# Reading a minibinder interface on a viral cystatin domain

The binder covers a largely hydrophobic patch of loops and strands on a cystatin domain-containing protein from unclassified Klosneuvirinae. It is a helical minibinder of 91 residues. All structures and binding effects here are inferred by computation, and none is an experimental observation.

Target: MVGGYSEFAAPDEAANKVLTDNYAAVHAVKGLEDLSLETLLTKYRYARQVVAGLNYKFHITATDGKYEVVIWQKLDSTYSFTYAKKLD

Starting binder: RRLSDSEALEAYNELLTEGAEVLSPREIVRNAYAIIGAMESERLREAALADLRELYGEDADEEDFEAGEEVGESERAFRRFLRRLRRALAR

Co-folded model of the target and the binder:
Amino acid sequence: MVGGYSEFAAPDEAANKVLTDNYAAVHAVKGLEDLSLETLLTKYRYARQVVAGLNYKFHITATDGKYEVVIWQKLDSTYSFTYAKKLD
Amino acid sequence: RRLSDSEALEAYNELLTEGAEVLSPREIVRNAYAIIGAMESERLREAALADLRELYGEDADEEDFEAGEEVGESERAFRRFLRRLRRALAR
Repeated sequence: MVGGYSEFAAPDEAANKVLTDNYAAVHAVKGLEDLSLETLLTKYRYARQVVAGLNYKFHITATDGKYEVVIWQKLDSTYSFTYAKKLD
Repeated sequence: RRLSDSEALEAYNELLTEGAEVLSPREIVRNAYAIIGAMESERLREAALADLRELYGEDADEEDFEAGEEVGESERAFRRFLRRLRRALAR
């Protein structure tokens, strides 16, 4: 893989849009069910990786710990929810 | 049947991620051109070519592509991927 993930950054407008557009999938993750969209958008940092589009890697702070969620923003402007997992 | 543009995009993404673990940059670019060439949307093809150039630079230039490649043991896993792709292209 040519591109690595960027450094993790604070929330911004581009990453907010990705989470907003995918909130149903994020909210369905066990452990993230109690995060409203408003709270979610204040409780993350993220990194990006160039693939066939961009992988967005989110580190989301929930009440029981941190979660890693990866969403692929495709070249055709659609999304794929790649995975979610709880971090130690 | 032909791959849909969505299927081709997923194949291209898998090539860039999983294929990069077992193939050289030259082999990646060669297979990328085959997948991108199967895309029907001109806008998507142009976006994918720009993406490939961003990732591989001058090695992504079509003029630098040559036929002929060397096969190694790490390529077996990727051959299975290519076989799935070829079936999709034939059907």

Binder helix 1 lies across target V51, A52, W72 and K74 through D76, while helix 3 meets target V2, V50, L75 and D76. Each variant is made from, and compared with, the best design so far, called the incumbent. Substitutions always refer to the binder.

## 1. E10D/N13L

In helix 1, E10 rests on target W72 and forms a salt bridge with K74. N13 touches the target's A52 and W72 and hydrogen-bonds to the A52 backbone.

Predicted engagement of the target wanes sharply, and the variant cannot be placed reliably. Aspartate shortens the acid's reach and leucine has no side-chain hydrogen bond to offer; either could be responsible.

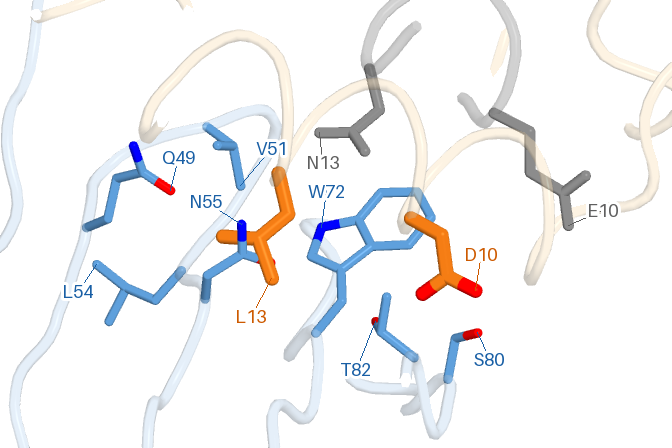
N13L and E10D overlaid on the earlier pose near target V51, N55 and W72, with old side chains gray, new ones orange and target residues blue. These views use one predicted model apiece and draw its polar contacts as dashes; the description keeps to bonds found in a majority of the models.

## 2. L9W/E10D/A48L

L9, in helix 1, nestles against target W72, K74, L75 and D76, beside the E10 salt bridge. A48, in helix 3, only grazes target L75.

Once these substitutions are made, the modelled interaction is severely undermined, with no dependable pose. Two larger side chains may crowd the region around target L75, but the shortened acid is also a suspect.

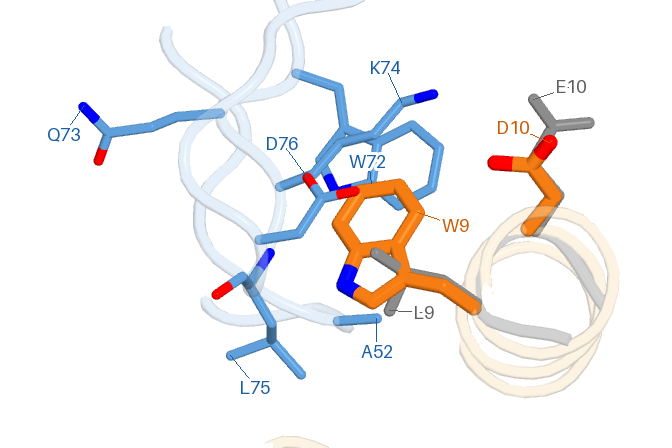
L9W and E10D overlaid on the earlier pose near target W72, K74, L75 and D76.

## 3. A8K/A34I/S74D

Binder A8 (helix 1), A34 (helix 2) and S74 (a loop) have no steady contact with the target.

Following these substitutions, the complex shows improved predicted binding, and this variant becomes the incumbent. The new residues also stay clear of the target, so contacts do not explain the gain, and no single substitution can take the credit.

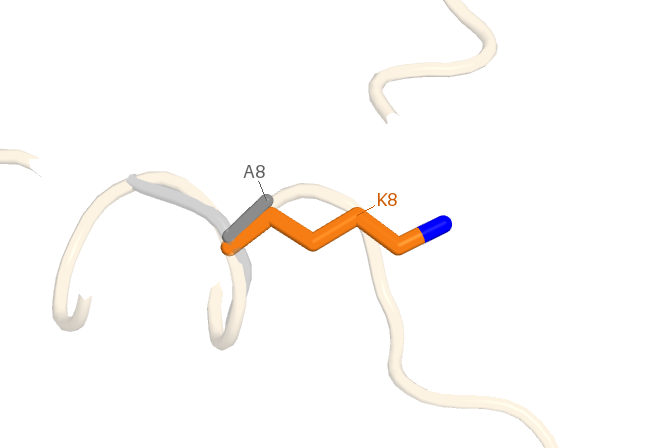
A8K, with no target residue close enough to be drawn.

## 4. L9R

This substitution puts arginine in place of the leucine lying against target W72, K74, L75 and D76.

Computed engagement falls steeply, and no trustworthy pose emerges. Here the loss belongs to position 9 alone. A long cation probably suits neither the greasy surfaces of target W72 and L75 nor the charge on K74.

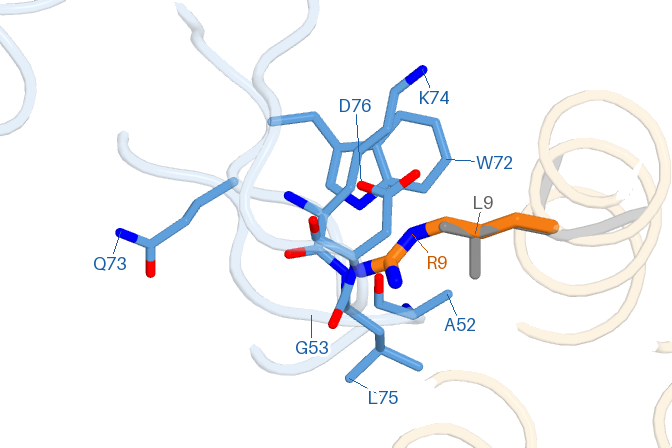
L9R overlaid on the earlier pose near target W72, K74, L75 and D76.

## 5. S6V/E10W/T17I

Along helix 1, S6 brushes target K74, E10 pairs with that lysine and touches W72, and T17 leans on target V51.

With all three replaced, the predicted interaction is greatly weakened and the binder's placement is uncertain. Tryptophan cannot form the salt bridge, a plausible cost, though the other substitutions may contribute.

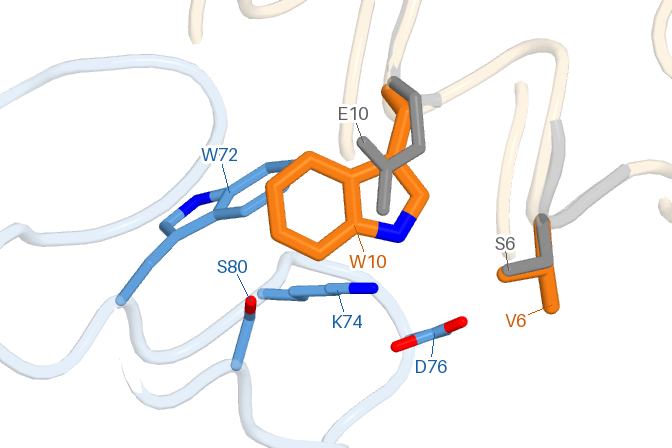
E10W and S6V overlaid on the earlier pose near target W72, K74 and D76.

## 6. D51N

Binder D51, in helix 3, sits against target L75.

Following D51N, the complex shows improved predicted binding, and the variant takes over as incumbent. N51 keeps the L75 contact and adds a hydrogen bond to the backbone of target V51, while binder E54 loses its contact with target V50. The amide probably helps because it can donate a hydrogen bond, which a carboxylate cannot, and it removes a charge from hydrophobic surroundings.

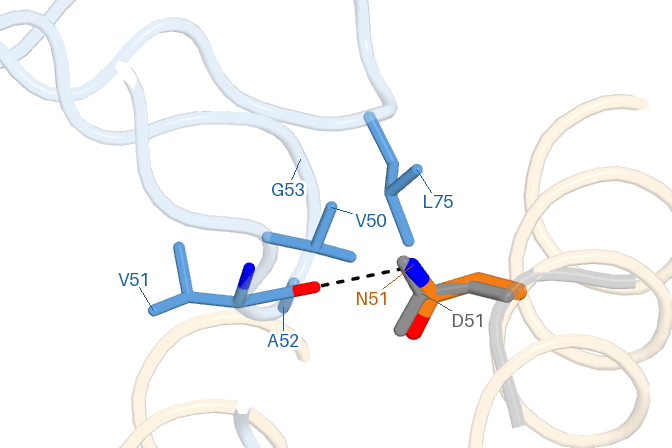
D51N near target V50, V51, A52 and L75.

## 7. A60L

Binder A60 lies in a loop, without lasting target contact.

Predicted engagement persists essentially unchanged, so the incumbent stays. Leucine makes no steady contact either, and its extra hydrophobic surface apparently goes unused.

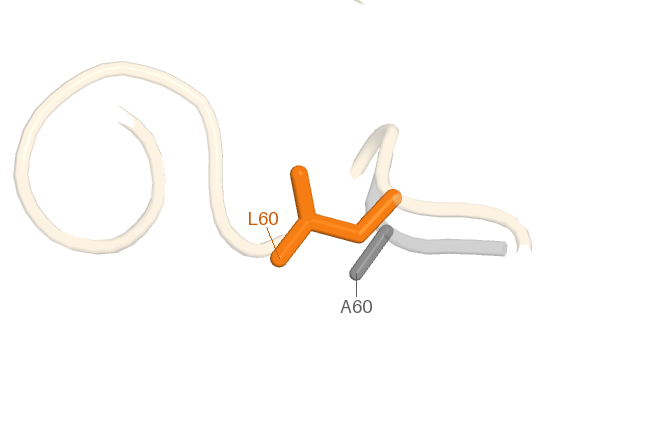
A60L, with no target residue near enough to be shown.

## 8. D64E

Binder D64, in helix 4, is away from the interface.

Once D64E is made, the modelled interaction is about the same as in the incumbent, which is retained. Glutamate keeps the charge and still does not engage the target.

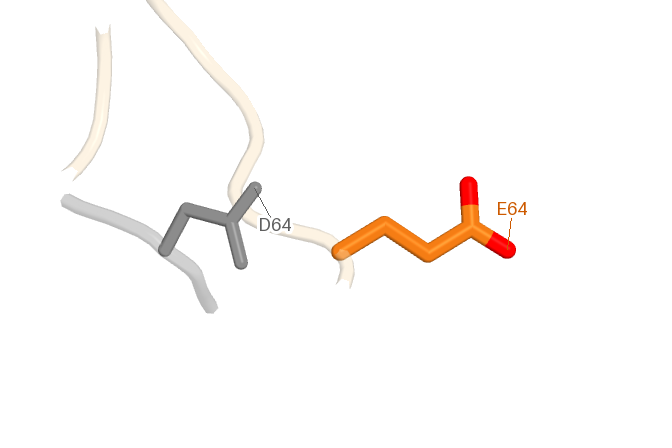
D64E, with the old binder overlaid on the new pose and no target residue in drawing range.

## 9. L9V/N13Y

L9 spans target W72, K74, L75 and D76, while N13 touches W72 and bonds to the backbone of target A52.

Following L9V/N13Y, predicted binding is badly impaired. Binder V9 still reaches W72 and K74 but lets go of L75 and D76. Y13 lies against target V51, A52 and W72 and hydrogen-bonds to N55, but the backbone bond is gone. The new contacts evidently fail to repay the losses, though the blame cannot be divided.

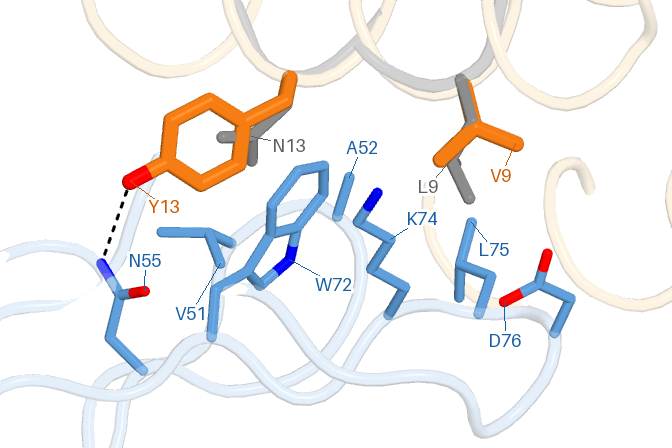
N13Y and L9V near target V51, A52, N55, W72 and L75.

## 10. L16M

In the incumbent, L16 of helix 1 contacts target V2 and A52.

Computed engagement wanes markedly. M16 retains only A52, and although binder E54 regains target V50, L9 loses W72 and K74, and E10 loses W72. Branched leucine may seat helix 1 in a way that flexible methionine does not, which would explain effects felt two turns away.

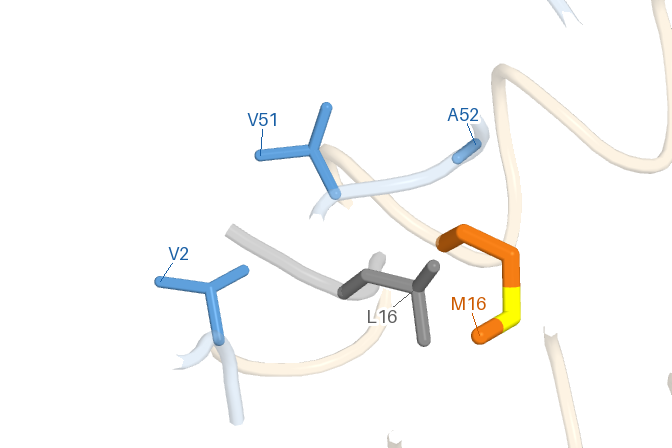
L16M near target V2, V51 and A52.

## 11. L44A/N51H

In helix 3, L44 presses on target L75 and D76. N51 touches L75 and bonds to the backbone of target V51.

Once both are replaced, the predicted interaction is severely undermined, leaving no reliable pose. Alanine removes hydrophobic bulk, and histidine's ring may not reproduce the amide's geometry. Either or both could matter.

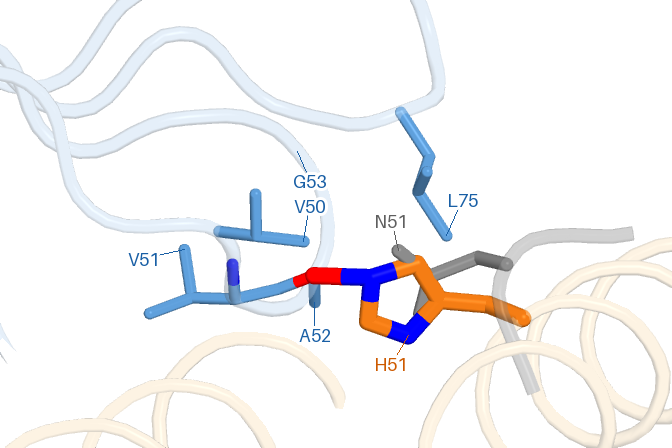
N51H near target V50, V51, A52 and L75.

## 12. E21R/I28V

Neither binder E21 (helix 1) nor I28 (helix 2) makes steady target contact.

Following E21R/I28V, the complex shows improved predicted binding, making this the incumbent. Both new residues remain off the interface. A shift in the binder's charge or internal packing is conceivable, but the contacts offer no explanation.

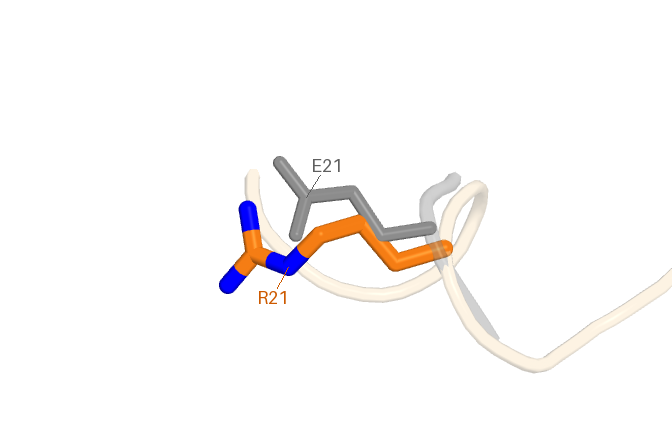
E21R, with no target residue close enough to appear.

## 13. N51D

Restoring aspartate replaces the amide that touches target L75 and bonds to the V51 backbone.

Predicted engagement wanes. Binder D51 keeps L75 but loses the hydrogen bond, while L16 picks up target V51 and E54 picks up V50. This reversal mirrors variant 6 and supports the inference that the amide's bond is worth more than those peripheral contacts.

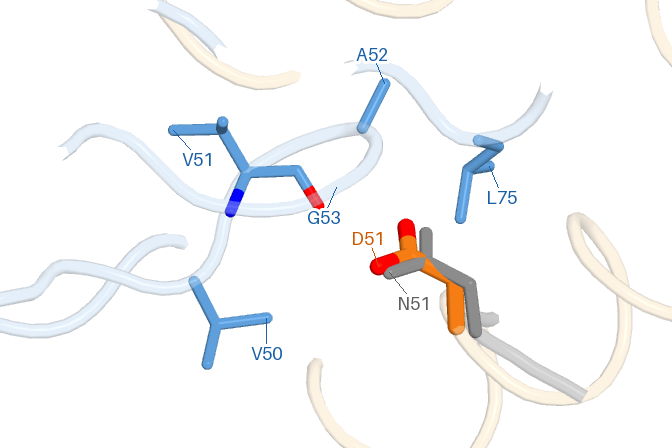
N51D near target V50, V51, A52 and L75.

## 14. T17V/N51I

Both positions meet target V51: T17 through packing, and N51, which also touches L75, through its hydrogen bond.

Once T17V/N51I is made, the modelled interaction is greatly weakened. Binder V17 keeps its contact, and I51 lies against target V50 and L75 without the hydrogen bond. The backbone of target M1 trades its bond with the binder's L55 backbone for one with Y56. Losing the amide is a likely cause, although T17V is not tested separately.

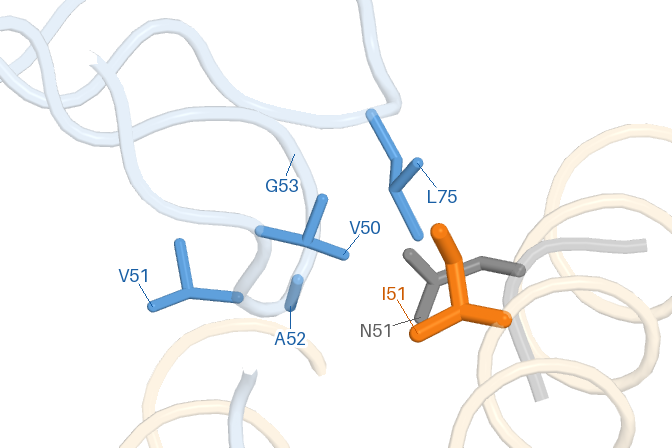
N51I near target V50, V51, A52 and L75.

## 15. L16M/A20G

In helix 1, L16 now rests on target A52, and A20 lightly touches target M1.

Following these substitutions, predicted binding is heavily impaired and no credible placement is found. L16M is already costly alone in variant 10, and glycine may further loosen the helix.

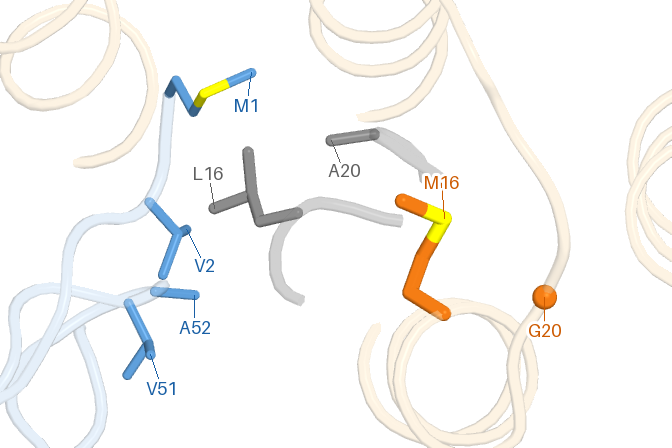
L16M and A20G overlaid on the earlier pose near target M1, V2, V51 and A52.

## 16. E10D/N13V

Both E10 and N13 touch target W72, with E10 bridging to K74 and N13 bonding to the A52 backbone.

Computed engagement drops sharply. D10 makes no steady contact, and V13 holds only W72. Binder L9 loses target W72 and K74, and T17 loses V51, while E54 gains V50 and Y56 bonds to the M1 backbone. Helix 1 seems to slip without its polar anchors, though their separate roles are unresolved.

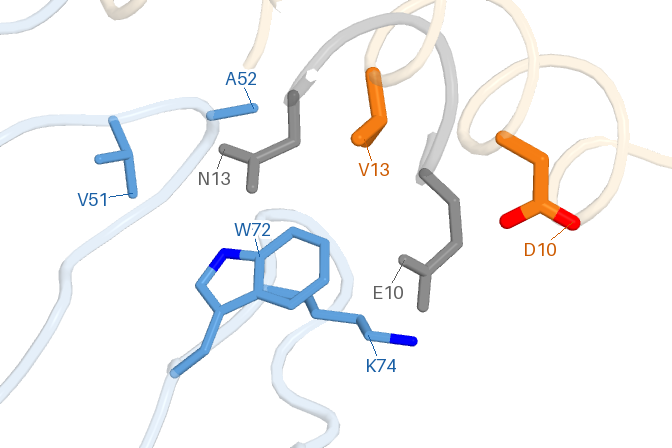
N13V and E10D near target V51, A52, W72 and K74.

## 17. A20V/N51V

A20 skims target M1, while N51 contacts target L75 and bonds to the V51 backbone.

Once A20V/N51V is made, the predicted interaction is undermined. V20 settles against M1, and the valine at binder position 51 keeps L75. However, the hydrogen bond to target V51 disappears, as does the backbone bond between binder L55 and target M1. The missing amide is again a plausible cause, but is not isolated.

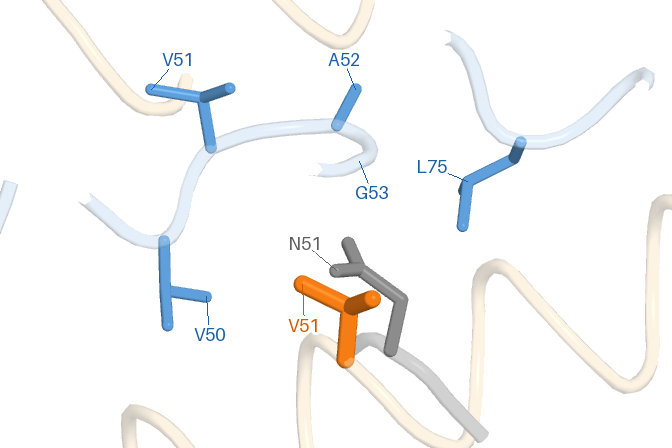
N51V near target V50, V51, A52 and L75.

## The best design and what the target wants

The best design is variant 12, carrying A8K/E21R/I28V/A34I/D51N/S74D. It is predicted to bind far better than the start, with a confidently modelled interface.

Final binder: RRLSDSEKLEAYNELLTEGARVLSPREVVRNAYIIIGAMESERLREAALANLRELYGEDADEEDFEAGEEVGEDERAFRRFLRRLRRALAR

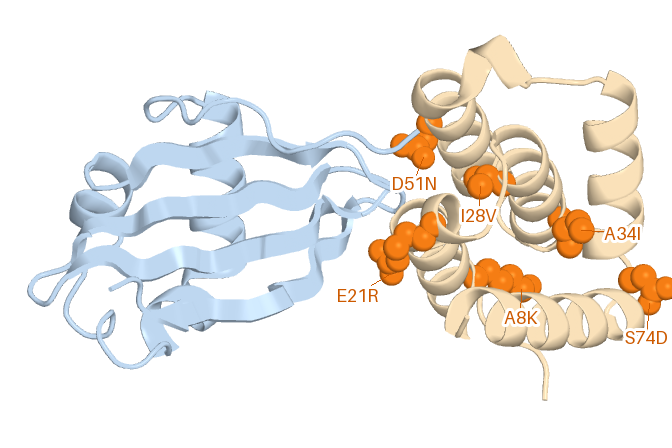
The final complex, with the target pale blue, the binder pale orange and side chains that differ from the start as orange spheres.

The predictions favor hydrophobic packing joined by well-placed polar groups. On binder helix 1, they favor leucine at 9 against target W72 through D76, and leucine at 16 against A52. Glutamate at 10 pairs with target K74 and asparagine at 13 bonds to the A52 backbone, though both are tested only in combinations. Binder Y12 adds packing on target A52 and L75, and T17 on V51.

On helix 3, the clearest predicted preference is asparagine at 51, bonding to the backbone of target V51. Binder L44 covers target L75 and D76, L55 meets M1, V2 and V50, and Y56 rests on M1. Substitutions away from the interface can also improve the prediction, for reasons the contacts do not reveal.

The predictions argue against arginine at 9, methionine at 16 and aspartate at 51. Less directly, they warn against resizing L9, shrinking L44, shortening E10, or trading the interface's polar anchors for hydrophobic side chains.